A surface built from exposed hydrophobic side chains and polar groups poses a double problem: a binder has to cover the greasy parts while giving partners to any polar atoms it takes out of water. The site considered here, on a bacterial protein-tyrosine-phosphatase, was a surface of this kind, and the binder was a helical miniprotein of 69 residues. All structures and binding outcomes described below were computed predictions, not measurements.

The target sequence was: MKKIRHIIFFCTGNTCRSPMAEGIARKILAKRGVTDMKVESYGLLDLGSVPPAFPAQIACAAHGINISAHRSQKITRQAAEKADLILTMEHMHVDWLIENVSEKLARKAFLITEFGRSDHPAREEPMEIPDPVDEPQRSYNRVFKMLENEIERIISYLITEDKI

The starting binder sequence was: SEEEDRQHANIMRFLRQEVRATIASGKQADIEMLRRLFEYALRVFPDFPDHVRQLKALRAEFARLAAQQ

In silico complex, binder last:
């Protein structure tokens, strides 16, 4: 099994959830002493290279994470093919990548709440990371915590499985 | 609470970093963006008088520095 050296976080606009996830992952990897991981984030939409939403920047800043330099970018086939792992916020993001970018992404694109769970019980539907757009700052703070918990779990899983 | 005060201190440190970077760049678009970020921050933290005072003071400092450009 190939080591993981390049992780992409993926959401619709690349202005809220995935930039926060990117910042969180960099902080956790640094804390764990992992120095050779490339972390990026992309969106489904081309929004023209815009900064993250203010509430996402504030949610990260509250935890000592600065994402203000991030600019939104649409996923390309080249970026997706170079990545070892693509982590998405919604099940439709996984479906979209497979349908619109490459069927080969089925091997590396996963819903962030499902990746690294071998015995997910029969639930009626998978948990997704809610889109906080049009919601108050506290919703972004809650999404931040959800992302932090999942990313901590995933990085621990990858270390335990000798993938990083 | 202690956690709220720590988070506010982190946010203030972030905003001070953004003030320094924005003044160094001098670009009018960056200055306007940071003004809007301060207005957003003041809207979301209205219930903590000490935090509001600190935010308003930093915003005023930023406005003075931007005017000297």
């Amino acid at each position: 099994m190939k080591k993981i050296r390049h992780i992409i976080f993926f959401c619709t606009g690349n202005t809220c959830r995935s930039p926060m996830a990117e910042g969180i992952a960099r902080k956790i990897l640094a804390k764990r002493g992992v120095t050779d991981m490339k972390v990026e984030s992309y969106g489904l939409l081309d929004l023209g290279s815009v900064p993250p939403a203010f509430p996402a920047q504030i949610a990260c800043a509250a935890h000592g994470i600065n994402i203000s330099a991030h600019r939104s970018q649409k996923i390309t086939r080249q970026a997706a093919e170079k990545a070892d792992l693509i982590l998405t916020m919604e099940h439709m993001h996984v479906d979209w990548l497979i349908e619109n970018v490459s069927e080969k992404l089925a091997r590396k694109a996963f819903l962030i709440t499902e990746f690294g769970r071998s015995d997910h019980p029969a639930r009626e539907e998978p948990m997704e990371i809610p889109d906080p757009v049009d919601e108050p700052q506290r919703s972004y703070n809650r999404v931040f915590k959800m992302l932090e918990n999942e990313i901590e779990r995933i990085i621990s899983y990858l270390i335990t499985e000798d993938k990083i | 609470s202690e956690e709220e005060d720590r988070q506010h201190a982190n946010i203030m440190r972030f905003l001070r970093q953004e003030v320094r970077a924005t003044i160094a760049s001098g670009k009018q678009a960056d200055i306007e963006m940071l003004r809007r970020l301060f207005e957003y921050a003041l809207r979301v933290f209205p219930d903590f008088p000490d935090h509001v005072r600190q935010l308003k003071a930093l915003r005023a400092e930023f406005a003075r520095l931007a005017a000297q450009q």

The target presented Phe54, Pro55, Gln57, Ile58, Ala61, Ala62, His63 and Gln137 in helices, with Gly64, Asn66 and Ser68 in a loop. The binder's first helix ran past the two alanines and the loop, using Gln7, Asn10, Ile11, Phe14 and Glu18. Its second helix faced the target's Phe54, Pro55, Ile58 and Gln137, using Met33, Arg36, Leu37, Tyr40, Val44 and Phe45. Every mutation was made in the binder, and each design was built on and compared with the running best, initially this starting sequence.

When Glu18Tyr was introduced, the predicted verdict for binding was essentially no change. The glutamate, in the first helix, had formed a hydrogen bond with the target's Ser68. The tyrosine packed against that serine instead, while the binder's Asn10 picked up a contact with the target's Gly64. The added packing may have roughly paid for the lost hydrogen bond. The mutation was not kept.

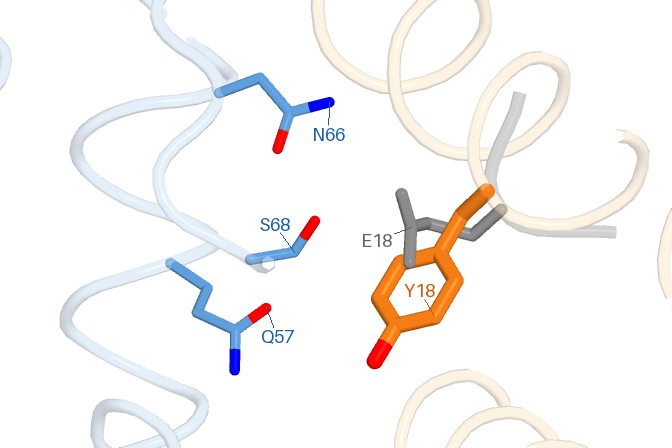
Glu18Tyr beside the target's Gln57, Asn66 and Ser68, with the old side chain in gray, the new one in orange and target residues in blue. Dashes in these pictures mark polar contacts in a single prediction; some don't hold up in repeat predictions, and the text doesn't count them.

The Phe14Asn change was predicted to hurt binding severely. The phenylalanine had lain against the target's Ala61, Asn66 and Ser68, spanning helix and loop, and the variant could not be placed on the target with confidence. An aromatic ring offers a broad, flat face that can cover small side chains and backbone alike. Asparagine is shorter and more polar, and probably could not replace that cover. Phe14 stayed.

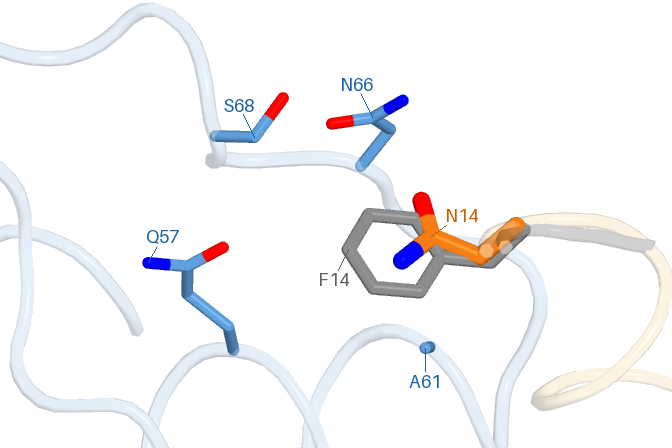
Phe14Asn laid onto the earlier design's pose, with the target's Gln57, Ala61, Asn66 and Ser68.

Carrying Gln69Leu, the binder was expected to bind the target more readily. This was the last residue of the chain, in a loop, and neither glutamine nor leucine touched the target consistently, so the contacts at this position did not explain the gain. The design became the running best, and in its model the binder's Glu18 hydrogen-bonded to the target's Asn66 as well as Ser68.

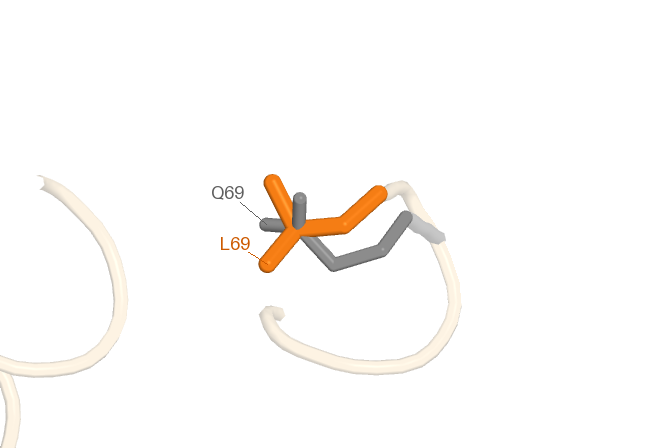
Gln69Leu, with no target residue close enough to be drawn.

For Gln7Leu with Asn10Ile, the computed result was a large setback. Both original residues, early in the first helix, had packed against the target's Ala62, and Asn10 had also hydrogen-bonded to its backbone. With two hydrocarbon side chains in their place, no reliable binding arrangement emerged. Isoleucine cannot make that hydrogen bond, which was one plausible cause, but the mutations came together and neither could be blamed alone. Both were discarded.

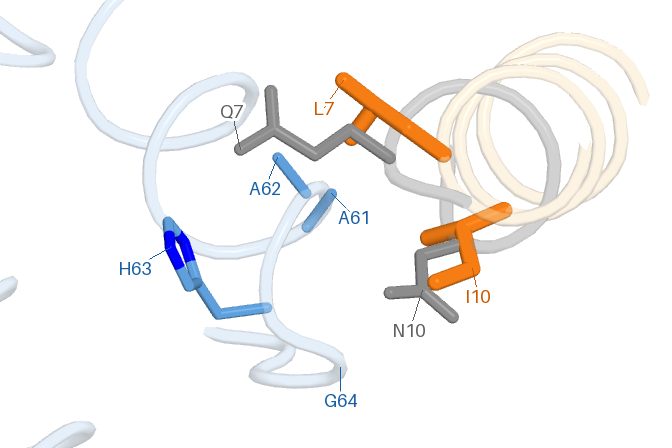
Gln7Leu and Asn10Ile near the target's Ala61, Ala62, His63 and Gly64.

With Tyr40Val, the modelled binder held the target far less firmly. From the second helix, the tyrosine had packed against the target's Phe54, Pro55, Ile58 and Gln137 and made a hydrogen bond to Gln137. Valine still touched the hydrophobic residues but no longer reached the glutamine. Elsewhere, the binder's Glu18 lost its bond to the target's Asn66, and the binder's Phe45 came away from the target's Ile58. Tyrosine combines a large ring with a polar tip, and this single mutation suggested that a small hydrophobic side chain could not seat the binder as well. Tyr40 was retained.

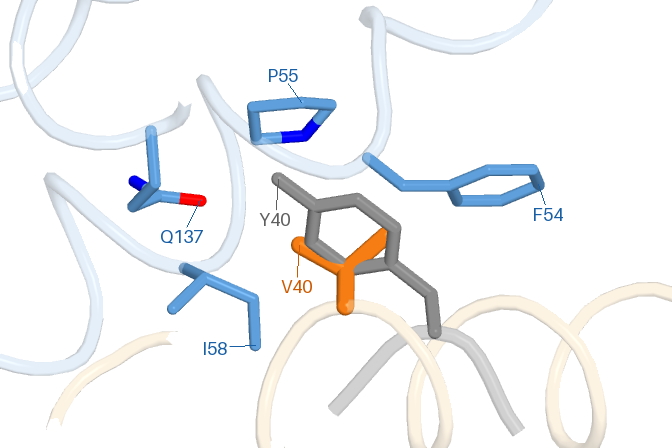
Tyr40Val with the target's Phe54, Pro55, Ile58 and Gln137.

According to the model, Phe14Ile with Leu37Val likely diminished binding greatly. The binder's Phe14 had covered the target's Ala61 and neighboring loop, while Leu37, in the second helix, had rested on the target's Phe54 and Ile58. The variant's position on the target was uncertain. Both replacements were hydrophobic, but they were smaller and branched close to the backbone, which shortens their reach and suits a helix less well. Shape probably mattered along with greasiness, although the two effects could not be separated. Neither mutation was kept.

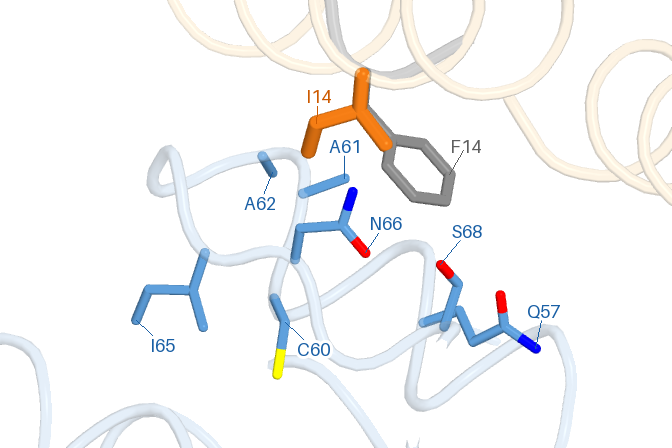
Phe14Ile laid onto the earlier design's pose, among the target's Gln57, Cys60, Ala61, Ala62, Ile65, Asn66 and Ser68.

Once Gln7Arg and Val44Ile were introduced, the predicted verdict was a severe impairment. The binder's Gln7 had touched the target's Ala62, and Val44, in the second helix, had touched the target's Gln137. The model found no convincing way to dock the variant. Each mutation added bulk, and arginine added a positive charge, so crowding or a poorly accommodated charge was possible at one position or the other. The running best was unchanged.

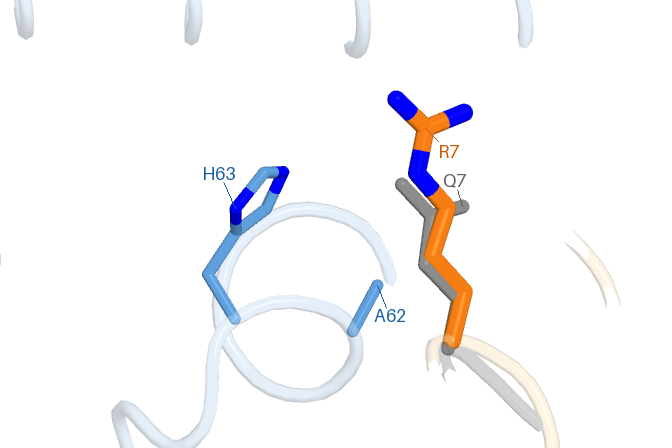
Gln7Arg next to the target's Ala62 and His63.

The combined Glu18Asp and Tyr40Arg change hurt predicted binding badly, and left the geometry of the complex unresolved. Aspartate keeps the charge of glutamate but is one carbon shorter, so it may have struggled to reach the target's Asn66 and Ser68. Arginine can donate hydrogen bonds, but it put a flexible, charged chain where a ring had covered the target's Phe54, Pro55 and Ile58. The earlier valine result made loss of the tyrosine a reasonable suspect, without clearing the aspartate. The pair was dropped.

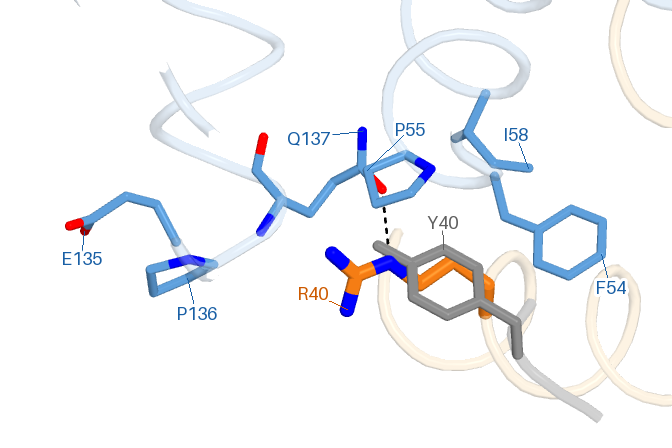
Tyr40Arg with the target's Phe54, Pro55, Ile58, Glu135, Pro136 and Gln137.

Bearing Ile11Ser and Tyr40Ile, the binder was predicted to bind much less readily. Its Ile11, in the first helix, had fitted against the target's Ile58, Ala61 and Ala62, a nonpolar patch well suited to a branched hydrocarbon. The variant sat differently on the target, with the binder's Ser11 against the target's Phe54 and the binder's Ile40 against the target's Ala62. Shrinking a central side chain on each helix had apparently removed what held the original orientation. This design was also set aside.

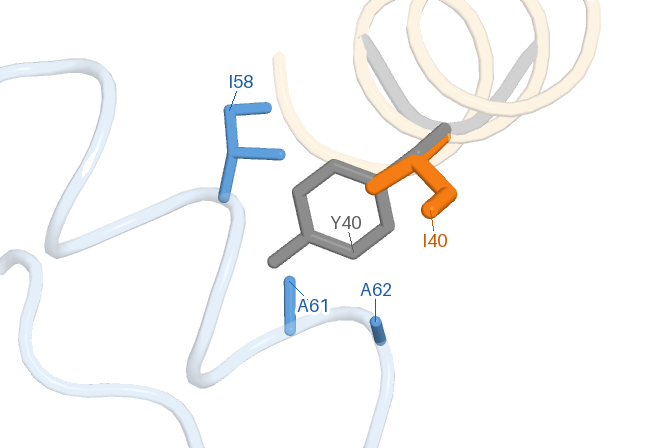
Tyr40Ile with the old binder laid onto the new pose, beside the target's Ile58, Ala61 and Ala62.

In summary, Asn10Leu with Phe45Tyr was a predicted setback. Leucine packed against the target's Ala62, His63 and Gly64, spreading farther than the asparagine had, but it gave up the hydrogen bond to the backbone of Ala62. In the second helix, Phe45 had touched the target's Ile58, whereas the tyrosine made no lasting contact. Wider packing at position 10 was therefore not enough to offset whatever the pair had cost. Neither mutation went forward.

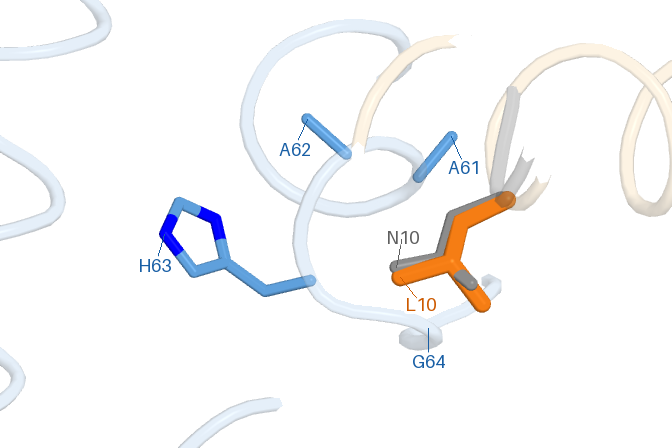
Asn10Leu with the target's Ala61, Ala62, His63 and Gly64.

With Leu37Met and Phe45Tyr, the modelled binder held the target about as firmly as before. Methionine, flexible and still hydrophobic, stayed on the target's Phe54 and exchanged a contact with Ile58 for one with Gln57. The binder's Tyr45 again lacked a consistent partner. Since that loss was tolerated here, Asn10Leu looked the likelier source of the preceding setback, unless the methionine was compensating. The running best stood.

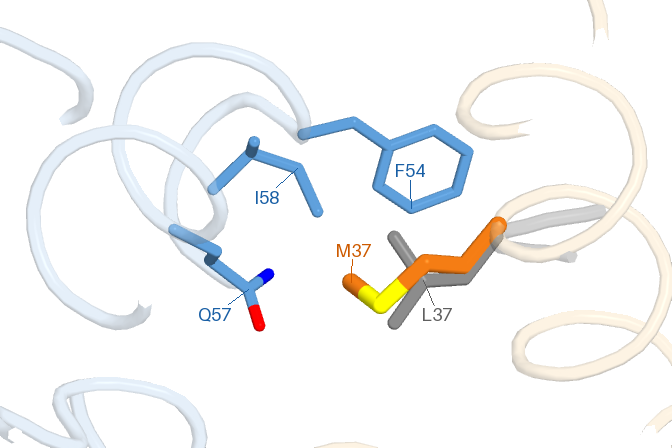
Leu37Met with the target's Phe54, Gln57 and Ile58.

From what the model said, Phe14Gln with Tyr40Leu likely weakened binding a great deal. No trustworthy pose remained once the ring covering the target's Ala61 and loop, and the ring reaching from its Phe54 to Gln137, were both gone. Glutamine offered length without a flat hydrophobic face, and leucine offered hydrophobicity without a hydroxyl. The result agreed with the single mutations at these positions, and both aromatic residues were kept.

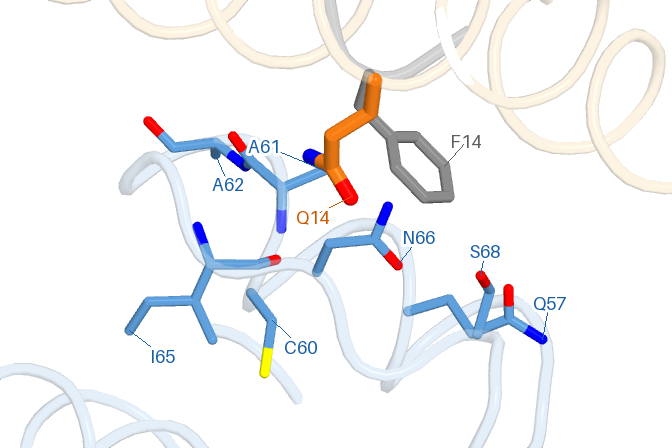
Phe14Gln laid onto the earlier design's pose, with the target's Gln57, Cys60, Ala61, Ala62, Ile65, Asn66 and Ser68.

When Arg13Glu and Gln17Glu were introduced, the predicted verdict was an improvement. Both lay in the first helix, where position 13 had no regular contact with the target before or after. Gln17 had only grazed the target's Asn66, but Glu17 formed a hydrogen bond with it. A carboxylate is a good acceptor for an asparagine amide, making this bond a plausible contributor, though the charge reversal at position 13 could also have mattered. Both mutations entered the running best.

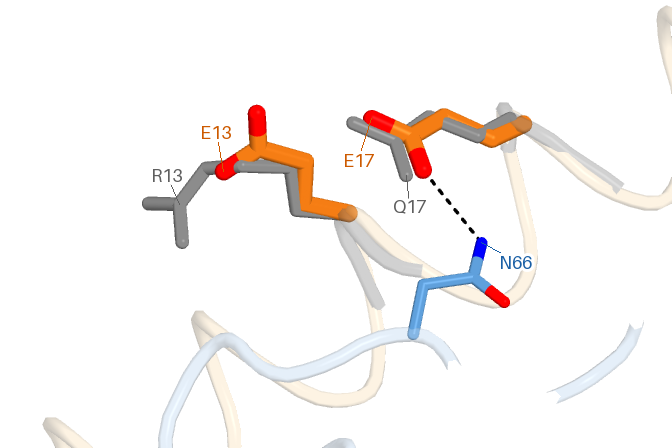
Arg13Glu and Gln17Glu, with the target's Asn66.

The Ala9Glu and Arg36Glu change was computed to hurt binding. Position 9, in the first helix, stayed clear of the target, and position 36, in the second, packed against the target's Phe54 as either residue. The contacts thus gave no clear explanation. Arginine's long chain and positive charge generally suit an aromatic face better than a carboxylate does, but that remained a conjecture for this pair. Neither glutamate was kept.

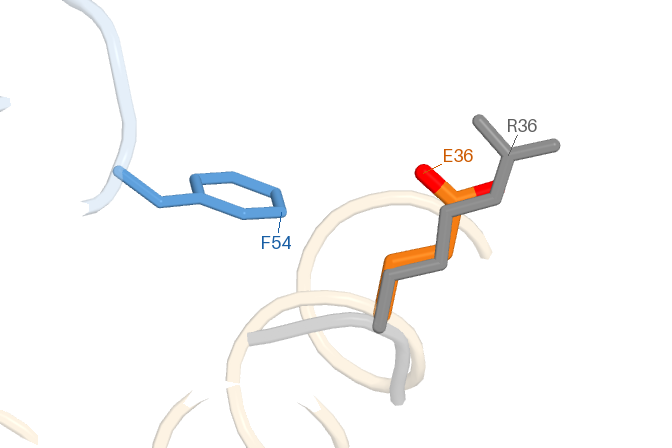
Arg36Glu beside the target's Phe54.

Given Pro46Glu and His51Phe, the binder was expected to bind the target more readily. Position 46 sat in the loop after the second helix and position 51 in the third helix, and neither engaged the target steadily in either design. The mutations might have altered the binder's own packing or loop shape, but their contacts did not account for the gain. The pair joined the running best.

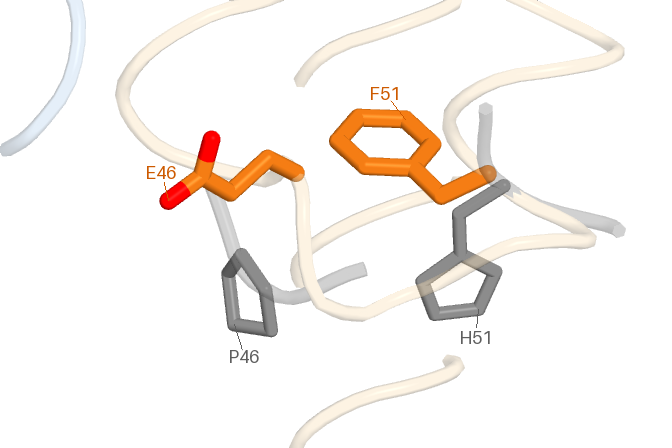
Pro46Glu and His51Phe with the old binder laid onto the new pose, and no target residue near enough to be drawn.

For Phe45Tyr alone, the computed result was a roughly neutral change. This time the tyrosine packed against the target's Ile58, as the phenylalanine had. The extra hydroxyl appeared to be tolerated without adding anything, which further pointed to Asn10Leu as the costly member of the earlier pair. Phe45 remained.

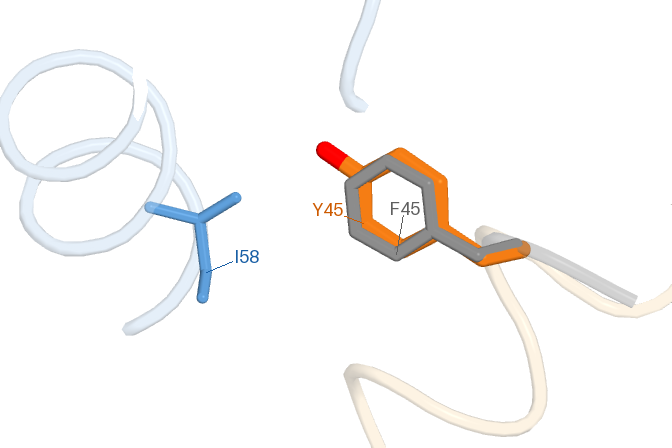
Phe45Tyr with the target's Ile58.

With Tyr40Ile and Phe45Trp, the binder was predicted to hold the target far less firmly, and the model could not settle on a placement. Isoleucine lacked both the ring that had covered the target's Phe54, Pro55 and Ile58 and the hydroxyl for its Gln137. Tryptophan put a larger ring where Phe45 had met the target's Ile58. Every design lacking Tyr40 had fared very poorly, so this one said little about the tryptophan itself. Both mutations were rejected.

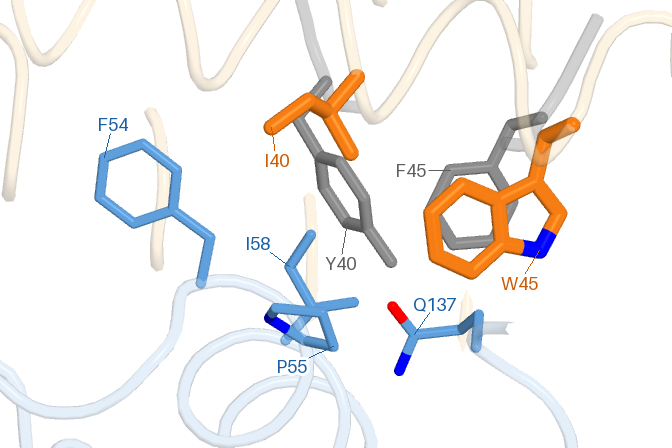
Tyr40Ile and Phe45Trp with the target's Phe54, Pro55, Ile58 and Gln137.

The best design overall carried Arg13Glu, Gln17Glu, Pro46Glu, His51Phe and Gln69Leu. It was predicted to bind far better than the starting design, with a confidently modelled interface.

Its sequence was: SEEEDRQHANIMEFLREEVRATIASGKQADIEMLRRLFEYALRVFEDFPDFVRQLKALRAEFARLAAQL

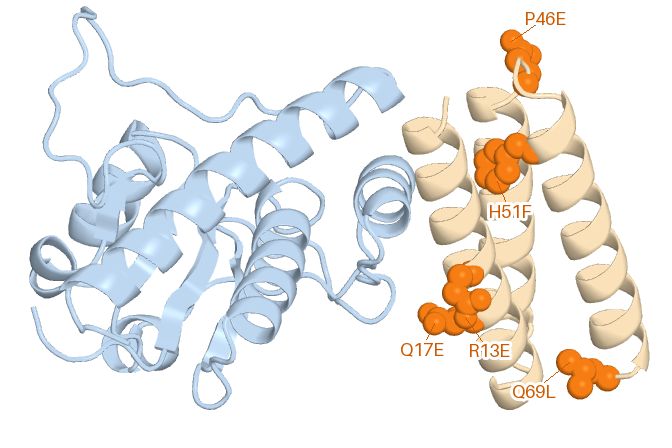
The whole final complex, with the target in pale blue, the binder in pale orange and side chains that differ from the start as orange spheres.

For this target, the predictions favored an aromatic anchor on each contacting helix: Phe14 over the target's Ala61, Asn66 and Ser68, and Tyr40 across its Phe54, Pro55 and Ile58, with a hydrogen bond to Gln137. Around them, the best design kept hydrophobic side chains at binder positions 11, 33, 37, 44 and 45, along with Gln7 and Arg36. Methionine at 37 and tyrosine at 45 appeared acceptable. At the polar edge, the predictions favored Asn10 for the backbone of the target's Ala62 and glutamate at 17 for its Asn66, while position 18 accepted glutamate or tyrosine. They argued most strongly against giving up either aromatic anchor and, less directly because the mutations were paired, against shrinking Ile11 or Leu37, making position 10 hydrophobic or making position 36 acidic. They also favored some changes away from the interface, for reasons the contacts left unexplained.